# Shaping a minibinder for a Halobacteriovorax marinus methyltransferase domain

How does a small protein hold on to a surface that is both greasy and charged? At this site on the methyltransferase type 12 domain-containing protein of Halobacteriovorax marinus, aromatic and aliphatic side chains lie among glutamates and arginines. A binder has to cover the nonpolar parts while leaving the charges with partners or water. All structures here are models, so read every effect on binding as a prediction, not a measurement.

Target sequence: MSFYDHQYNNVLSNSYEYSPNNSLLDLIQLFKGQYPSFVPKKALEVGCGAGLHLVNTFEGLQLDGLDISEGAINYVSKENKGQFYCCDFLNFESERKWDLILDGHLLHCLIGASSFDSYFSKVSELLSDKGYLLLEVMCNTRNMDFDEGFYFDERSSVLSDSTKEIRTILTAFEIEQLIQRNGLKIVYLRVDETIKFIPNSIRNESRPSDPDRMRVICLKE

Starting binder, 94 residues: MARPDSAVRGAIRFALTMLVVEANGGIFDEDLVITPKDMKELLKDAKKEIKNSLTYKTIFTPEEKKQLDDLIDEVKEISKDRSFTLEEIQDLNV

The predicted pose of the binder on its target:
């Protein structure tokens, strides 16, 4: 094993160790409870990283994943049977349709409101008729504030660190409008102020001034 | 910095922007001029769109719901005697 392969494996183990997001798992269980007759055949998790939240959730489900990180895709594809795409979601092209698309972290990593518009257009394109999007996304809070060294541009709604733009944090109204203008019907929308989204990678505990957690279920009619 | 009614101002600004862009064939033209007459109609439509949203119905506080009408009226007043560009709507702060 080359030195390069050894370092790569260490980075994958440390950077992509799978730890399920309990909030996203709760949204999945809520969805199953609300739509007990829905039997998806194919699902896609976008921004899947090192693991898939829908594992063992639906009988016979083909569970696919997409992430921009080659390292994450290499790891997750070794552990799972589905189709895995190393791709920028906004540039992803496929003739395939998915009955269920799951996103717990990708959307707010896209930069600018036009990227959100493109995201929902892409979701609408990739969903089967009567398919669902399950989405968790950070959204602007009434008293949002950021750690030192991070800068939020209120005009663009973009959060930056000292070197780059890292997040887009829209209000719930803005996200709702962008969903609906792209032909998706919202069937569930809640903002959970008790489960904050940490907007950066410099800490592991949330603050009251962190963005809120918005949970949405969308239907393609 | 937190502003107590930023959700209402943000909703008005966003709804106006989307309505203008839709009326302009989906094209964002920051120099597009909106006359006082057009702004009055856009504000009526924006208010209706906000009030019909799930966000307004389930997330806005009672105070924010009350403030919507007041802030729409403030935008009507500042726009009654001058035109705005779409760029100026992005900077709207009432």

In the starting model, the binder's Ala11, Phe14, Ala15, Ile50, Ser53 and Thr55 surround Phe173 on a target helix. Binder Leu54 and Thr55 hydrogen-bond to target Glu176, and binder Ile59 reaches the target's strands. Each mutant is made from, and compared with, the current lead, which is initially this design.

## Phe14Ser

Should Phe14Ser be avoided?

Yes, predicted binding drops sharply. In the binder's first helix, Phe14 lies against target Phe173, Glu174, Gln177 and Leu178. With serine there, the complex cannot be modelled reliably. A small polar side chain probably leaves too much of this patch uncovered.

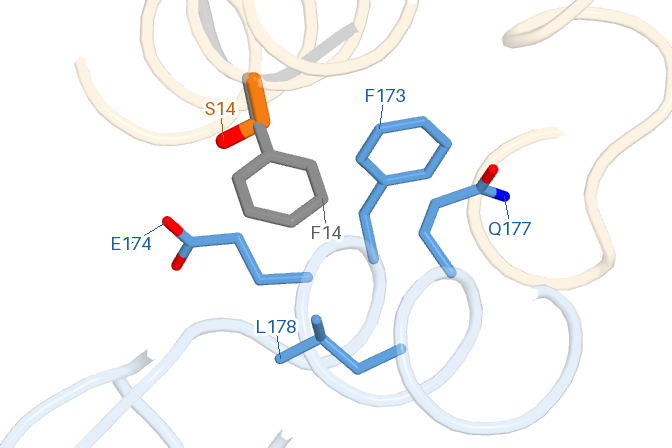
Phe14Ser laid onto the earlier pose by target Phe173, Glu174, Gln177 and Leu178, with the old side chain gray, the new one orange and target residues blue. Throughout, dashed lines are the polar contacts of just the one model drawn; some don't hold up in repeat predictions, and the text doesn't count them.

## Glu87Gln

Which binds the target more strongly, Glu87Gln or the current lead?

The current lead is predicted to. Glu87, in the binder's fifth helix, only grazes target Arg155. Glutamine makes no lasting contact, and the binder docks differently. Losing a negative charge near the arginine may matter, though so faint a contact is thin evidence.

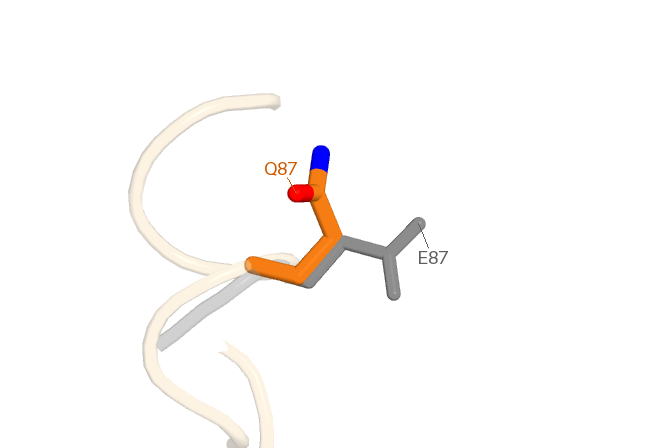
Glu87Gln with the old binder laid onto the new pose, and no target residue near enough to draw.

## Ile50Trp

Is the interaction likely to be reinforced by Ile50Trp?

No, it is likely to be severely undermined. Ile50 extends from the binder's second helix to target Phe173, and the tryptophan mutant finds no dependable docking position. The indole is presumably too large for a space shared with other binder side chains.

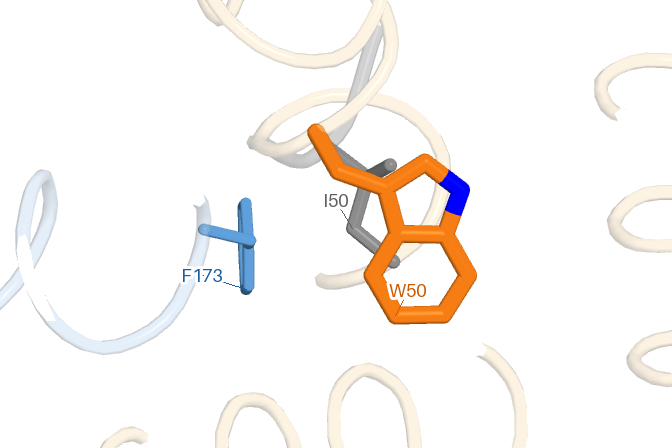
Ile50Trp beside target Phe173.

## Ala11Trp

Does Ala11Trp make the binder bind better?

No, it is predicted to bind worse. Ala11, in the first helix, touches target Phe173. Tryptophan keeps that contact and adds target Thr171, while binder Thr55 settles against target Glu176. However, binder Phe14 loses touch with Phe173, suggesting that the added bulk disturbs a close fit.

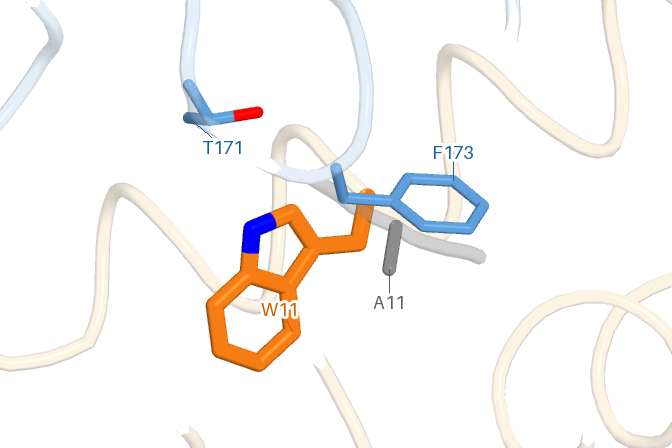
Ala11Trp with target Thr171 and Phe173.

## Ile59Gly

Is Ile59Gly a substitution to avoid?

Yes, modelled binding falls. Ile59, in the binder's third helix, rests its side chain on target Leu189 and Val191 and makes a backbone hydrogen bond to target Arg142. Glycine keeps only the hydrogen bond. Binder Thr55 picks up target Glu176 and Leu189, but this apparently cannot replace a nonpolar side chain at 59.

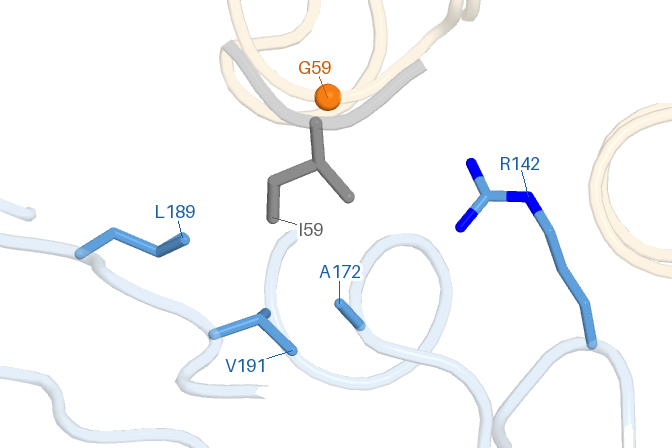
Ile59Gly with target Arg142, Ala172, Leu189 and Val191.

## Phe14Leu

Ranked against the current lead, is Phe14Leu the stronger binder?

No, the lead is computed to bind more strongly. Leucine still meets target Phe173, Glu174 and Gln177 but misses Leu178. Binder Ala15 loses target Phe173, and binder Met18 moves from target Arg181 to Gln177. Being nonpolar seems insufficient here, and the branched shape may seat the helix less well.

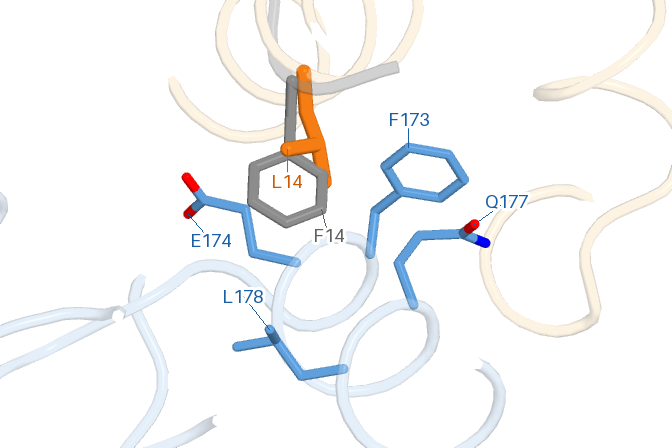
Phe14Leu with target Phe173, Glu174, Gln177 and Leu178.

## Phe14Met

Is Phe14Met likely to reinforce the interaction?

No, it is likely left about as it is, and Phe14 stays. Methionine touches target Phe173 and Glu174 but gives up Gln177 and Leu178, while binder Met18 takes up Gln177. Unlike leucine, it preserves the contacts of binder Ala15 and Met18. Its flexible chain may fill the space without displacing these neighbours.

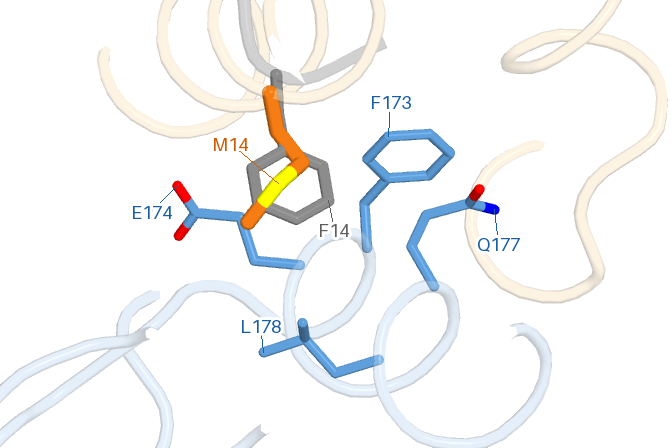
Phe14Met with target Phe173, Glu174, Gln177 and Leu178.

## Ala11Leu

Does Ala11Leu improve binding?

No, predicted binding is far worse. Alanine's methyl group sits directly against target Phe173, and with leucine no trustworthy model of the complex emerges. Crowding is a plausible cause, although size alone does not explain why tryptophan did less damage.

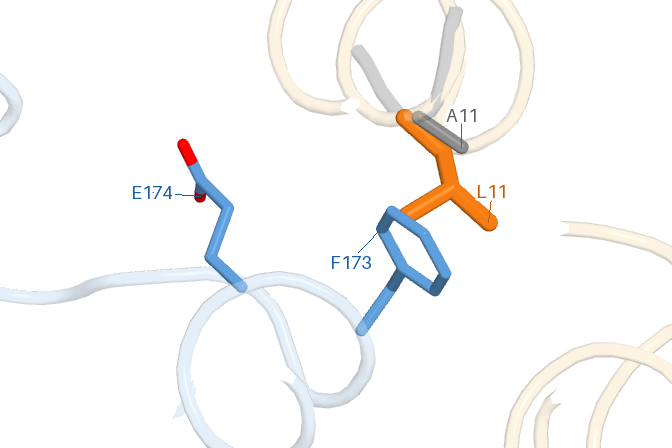
Ala11Leu laid onto the earlier pose near target Phe173 and Glu174.

## Ile59Val

Should Ile59Val be avoided?

No, it boosts predicted binding and becomes the current lead. Valine retains the backbone hydrogen bond to target Arg142 and the contact with Val191, but releases Leu189. Binder Thr55 gains a hydrogen bond to the backbone of target Ala172. Given the glycine result, this position seems to need some nonpolar bulk, with valine perhaps letting the helix settle better than isoleucine does.

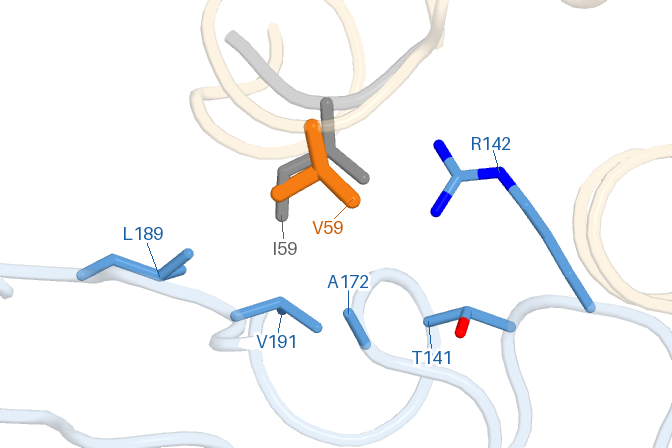
Ile59Val with target Thr141, Arg142, Ala172, Leu189 and Val191.

## Ala15Phe

Which is the stronger binder, Ala15Phe or the current lead?

The lead, by a wide predicted margin. Ala15, in the first helix, borders target Phe173. Phenylalanine might look like a stacking partner for that ring, but the binder adopts another pose in which Phe15 has no consistent target contact. The original arrangement probably has no room for it.

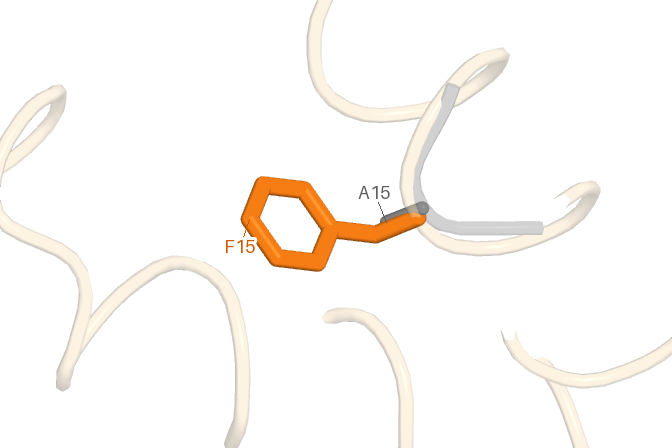
Ala15Phe with the old binder laid onto the new pose, and no target residue within drawing range.

## Ala11Leu alongside Val59

Is the interaction likely to be reinforced by Ala11Leu now that the lead carries Val59?

No, it is likely undermined. This time leucine can be modelled, touching target Thr171 as well as Phe173, and binder Ser6 hydrogen-bonds to the backbone of target Thr141 and Arg142. But binder Asp5 leaves Arg142, Met18 trades target Arg181 for Gln177, and Thr55 loses its bond to target Ala172. The larger side chain appears to shift the interface at a net cost.

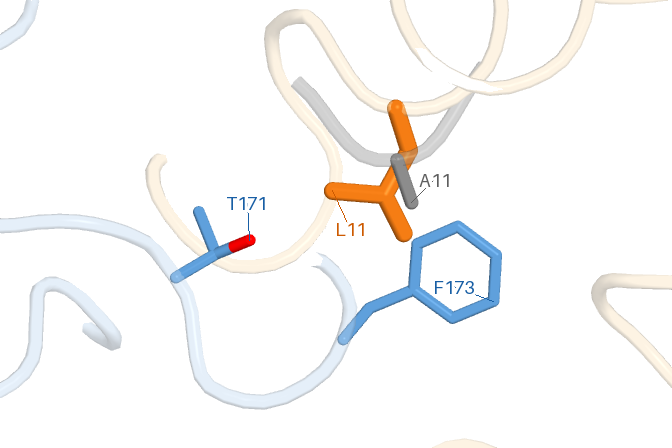
Ala11Leu in the Val59 binder, with target Thr171 and Phe173.

## Leu54Pro

Does Leu54Pro make binding any better?

No, the model has it binding worse. In the lead, Leu54 of the third helix touches target Ile186 and makes a backbone hydrogen bond to target Glu176. Proline rests against Glu176 but loses both interactions, and its lack of a backbone NH is the likely reason for the missing bond. Binder Thr55 exchanges its bond to target Ala172 for contacts with Glu176 and Leu189, and binder Asp5 leaves target Arg142.

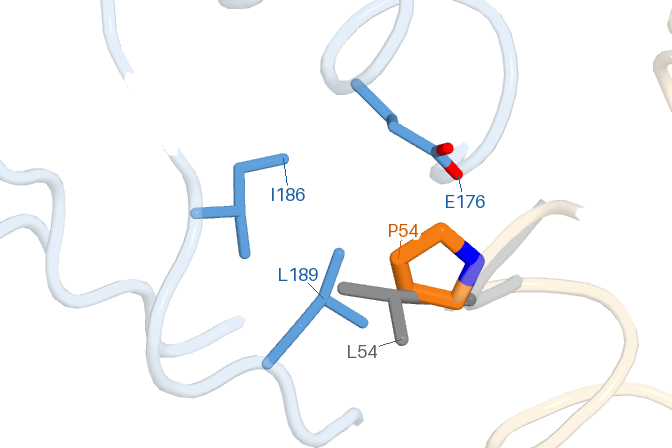
Leu54Pro with target Glu176, Ile186 and Leu189.

## Glu49Arg

Is Glu49Arg best avoided?

No, predicted binding rises, and this mutant takes over as the current lead. Glu49, in the second helix, only brushes target Phe173 and Gln177, whereas arginine lies against Gln177. Binder Met18 also reaches Gln177. Binder Thr55 gains target Glu176 and Leu189 while losing its bond to Ala172, and binder Asp5 leaves target Arg142.

Arginine forms no salt bridge here. The benefit may come from its long chain, or from removing a negative charge near a target helix rich in glutamate.

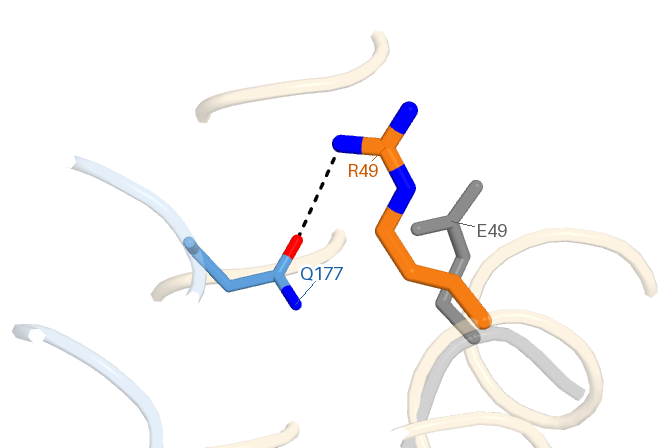
Glu49Arg beside target Gln177.

## Gly10Lys

Rank Gly10Lys against the current lead: which binds more strongly?

The mutant appears stronger in the predictions and becomes the new lead. Gly10, in the first helix, has no lasting contact with the target. Lysine forms a salt bridge with target Glu154, hydrogen-bonds to that residue's backbone and lies along target Thr171. It probably helps by reaching an acidic loop without disturbing other contacts, and replacing glycine may also steady the helix.

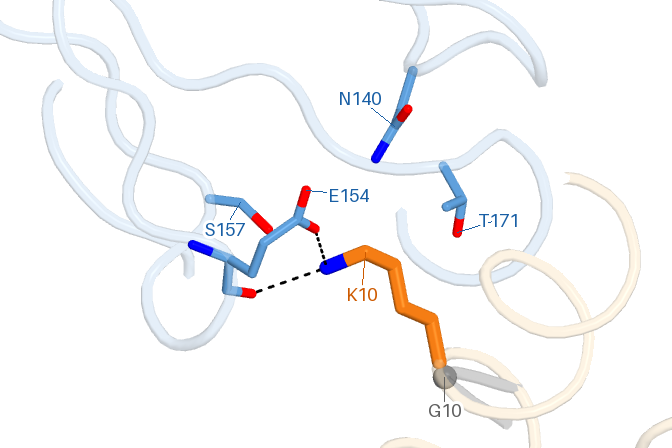
Gly10Lys with target Asn140, Glu154, Ser157 and Thr171.

## Ala11Ser

Is Ala11Ser likely to strengthen the interaction?

No, predicted binding is essentially unchanged, so Ala11 is kept. Serine touches target Phe173 as alanine does, although binder Lys10 loses its hydrogen bond to the backbone of target Glu154. Together with leucine and tryptophan, this suggests that staying small matters more here than being nonpolar.

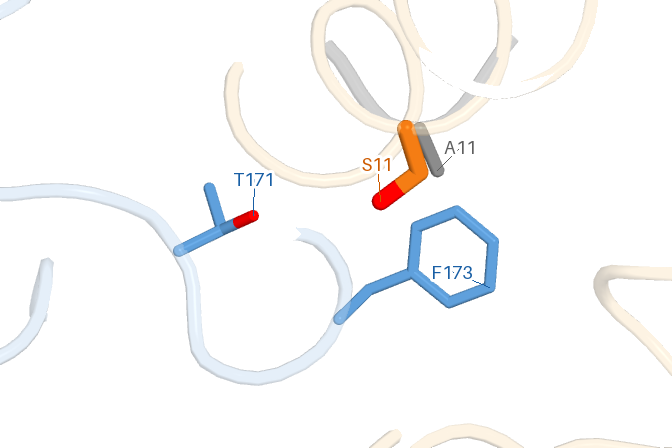
Ala11Ser with target Thr171 and Phe173.

## Gln90Lys

Does Gln90Lys help the binder hold the target?

No, computed binding stays about the same, and the lead is unchanged. Gln90, in the fifth helix, has only a glancing contact with target Arg155, and lysine has no persistent one. The side chain is probably too peripheral for its new charge to matter.

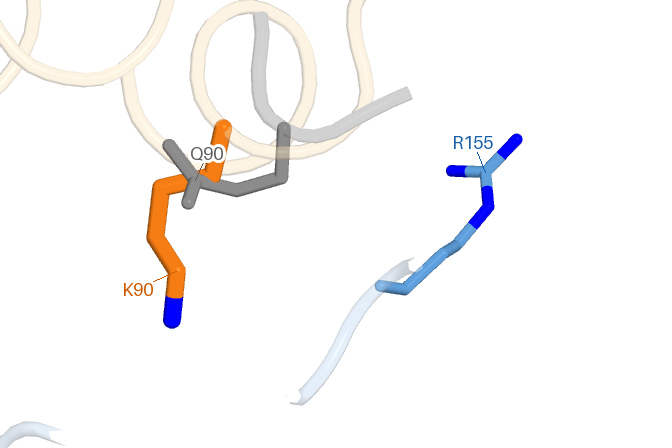
Gln90Lys near target Arg155.

## Arg49Leu

Should Arg49Leu be avoided?

Yes, predicted binding declines. Leucine keeps the contact with target Gln177 and adds Phe173. Binder Thr55 gains a hydrogen bond to the Phe173 backbone but no longer nestles against target Glu176 and Leu189. The contacts offer no clear explanation, though a shorter, branched side chain may suit this spot less well.

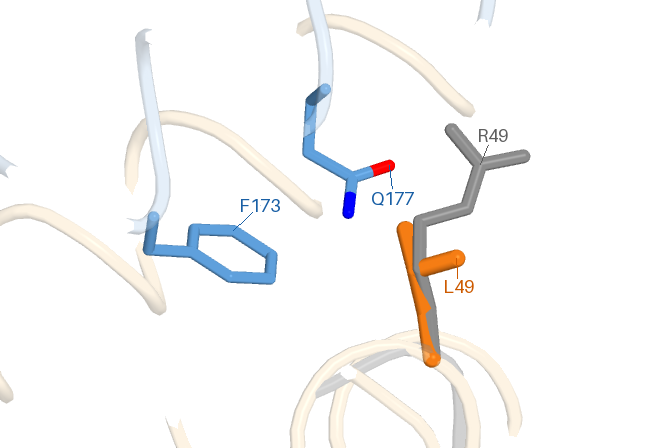
Arg49Leu with target Phe173 and Gln177.

## Arg49Met

Which binds more strongly, Arg49Met or the current lead?

Neither; they look equivalent in the predictions, and Arg49 remains. Like leucine, methionine touches target Phe173 and Gln177, and binder Thr55 loses its nonpolar contacts with target Glu176 and Leu189. Here Thr55 hydrogen-bonds to the backbone of both Ala172 and Phe173. Since methionine matches arginine and leucine does not, a long, flexible chain seems more important than a positive charge.

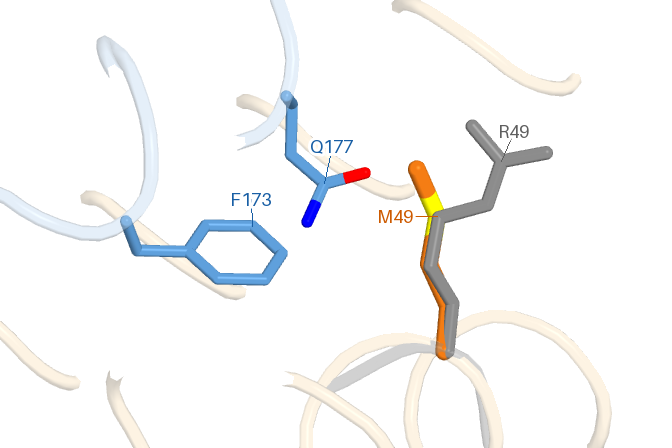
Arg49Met with target Phe173 and Gln177.

## The resulting design

Which design comes out best overall?

It is Gly10Lys + Glu49Arg + Ile59Val, which has a confidently modelled interface and is predicted to bind far better than the starting binder.

Final sequence: MARPDSAVRKAIRFALTMLVVEANGGIFDEDLVITPKDMKELLKDAKKRIKNSLTYKTVFTPEEKKQLDDLIDEVKEISKDRSFTLEEIQDLNV

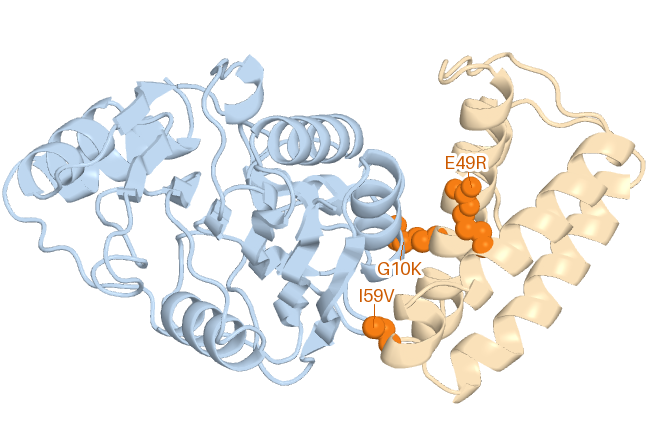
The whole final complex, with the target pale blue, the binder pale orange and the side chains that differ from the start as orange spheres.

## What does this target want from a binder?

The predictions favor a snug enclosure around target Phe173, formed by binder Ala11, Ala15, Ile50, Ser53 and Thr55. Position 11 does best with alanine or serine, and large aromatics fare very poorly at 15 and 50. Next door, binder position 14 covers the target helix around Glu174 and does best with phenylalanine or methionine; leucine falls short and serine far more so.

In the third helix, the models favor keeping the hydrogen bonds from binder Leu54 and Thr55 to target Glu176, which argues against proline at 54. Position 59 suits a compact nonpolar side chain against target Val191, with valine ahead of isoleucine and glycine behind both.

Around the rim, the predictions favor lysine at binder position 10 for target Glu154, and a long, flexible arginine or methionine at 49 for target Gln177. Binder Glu64 and Asp91 keep salt bridges to target Arg142 and Arg155, though neither was varied, and Glu87 is better left acidic. Overall, the models favor reaching new partners from the rim and avoiding extra bulk around Phe173.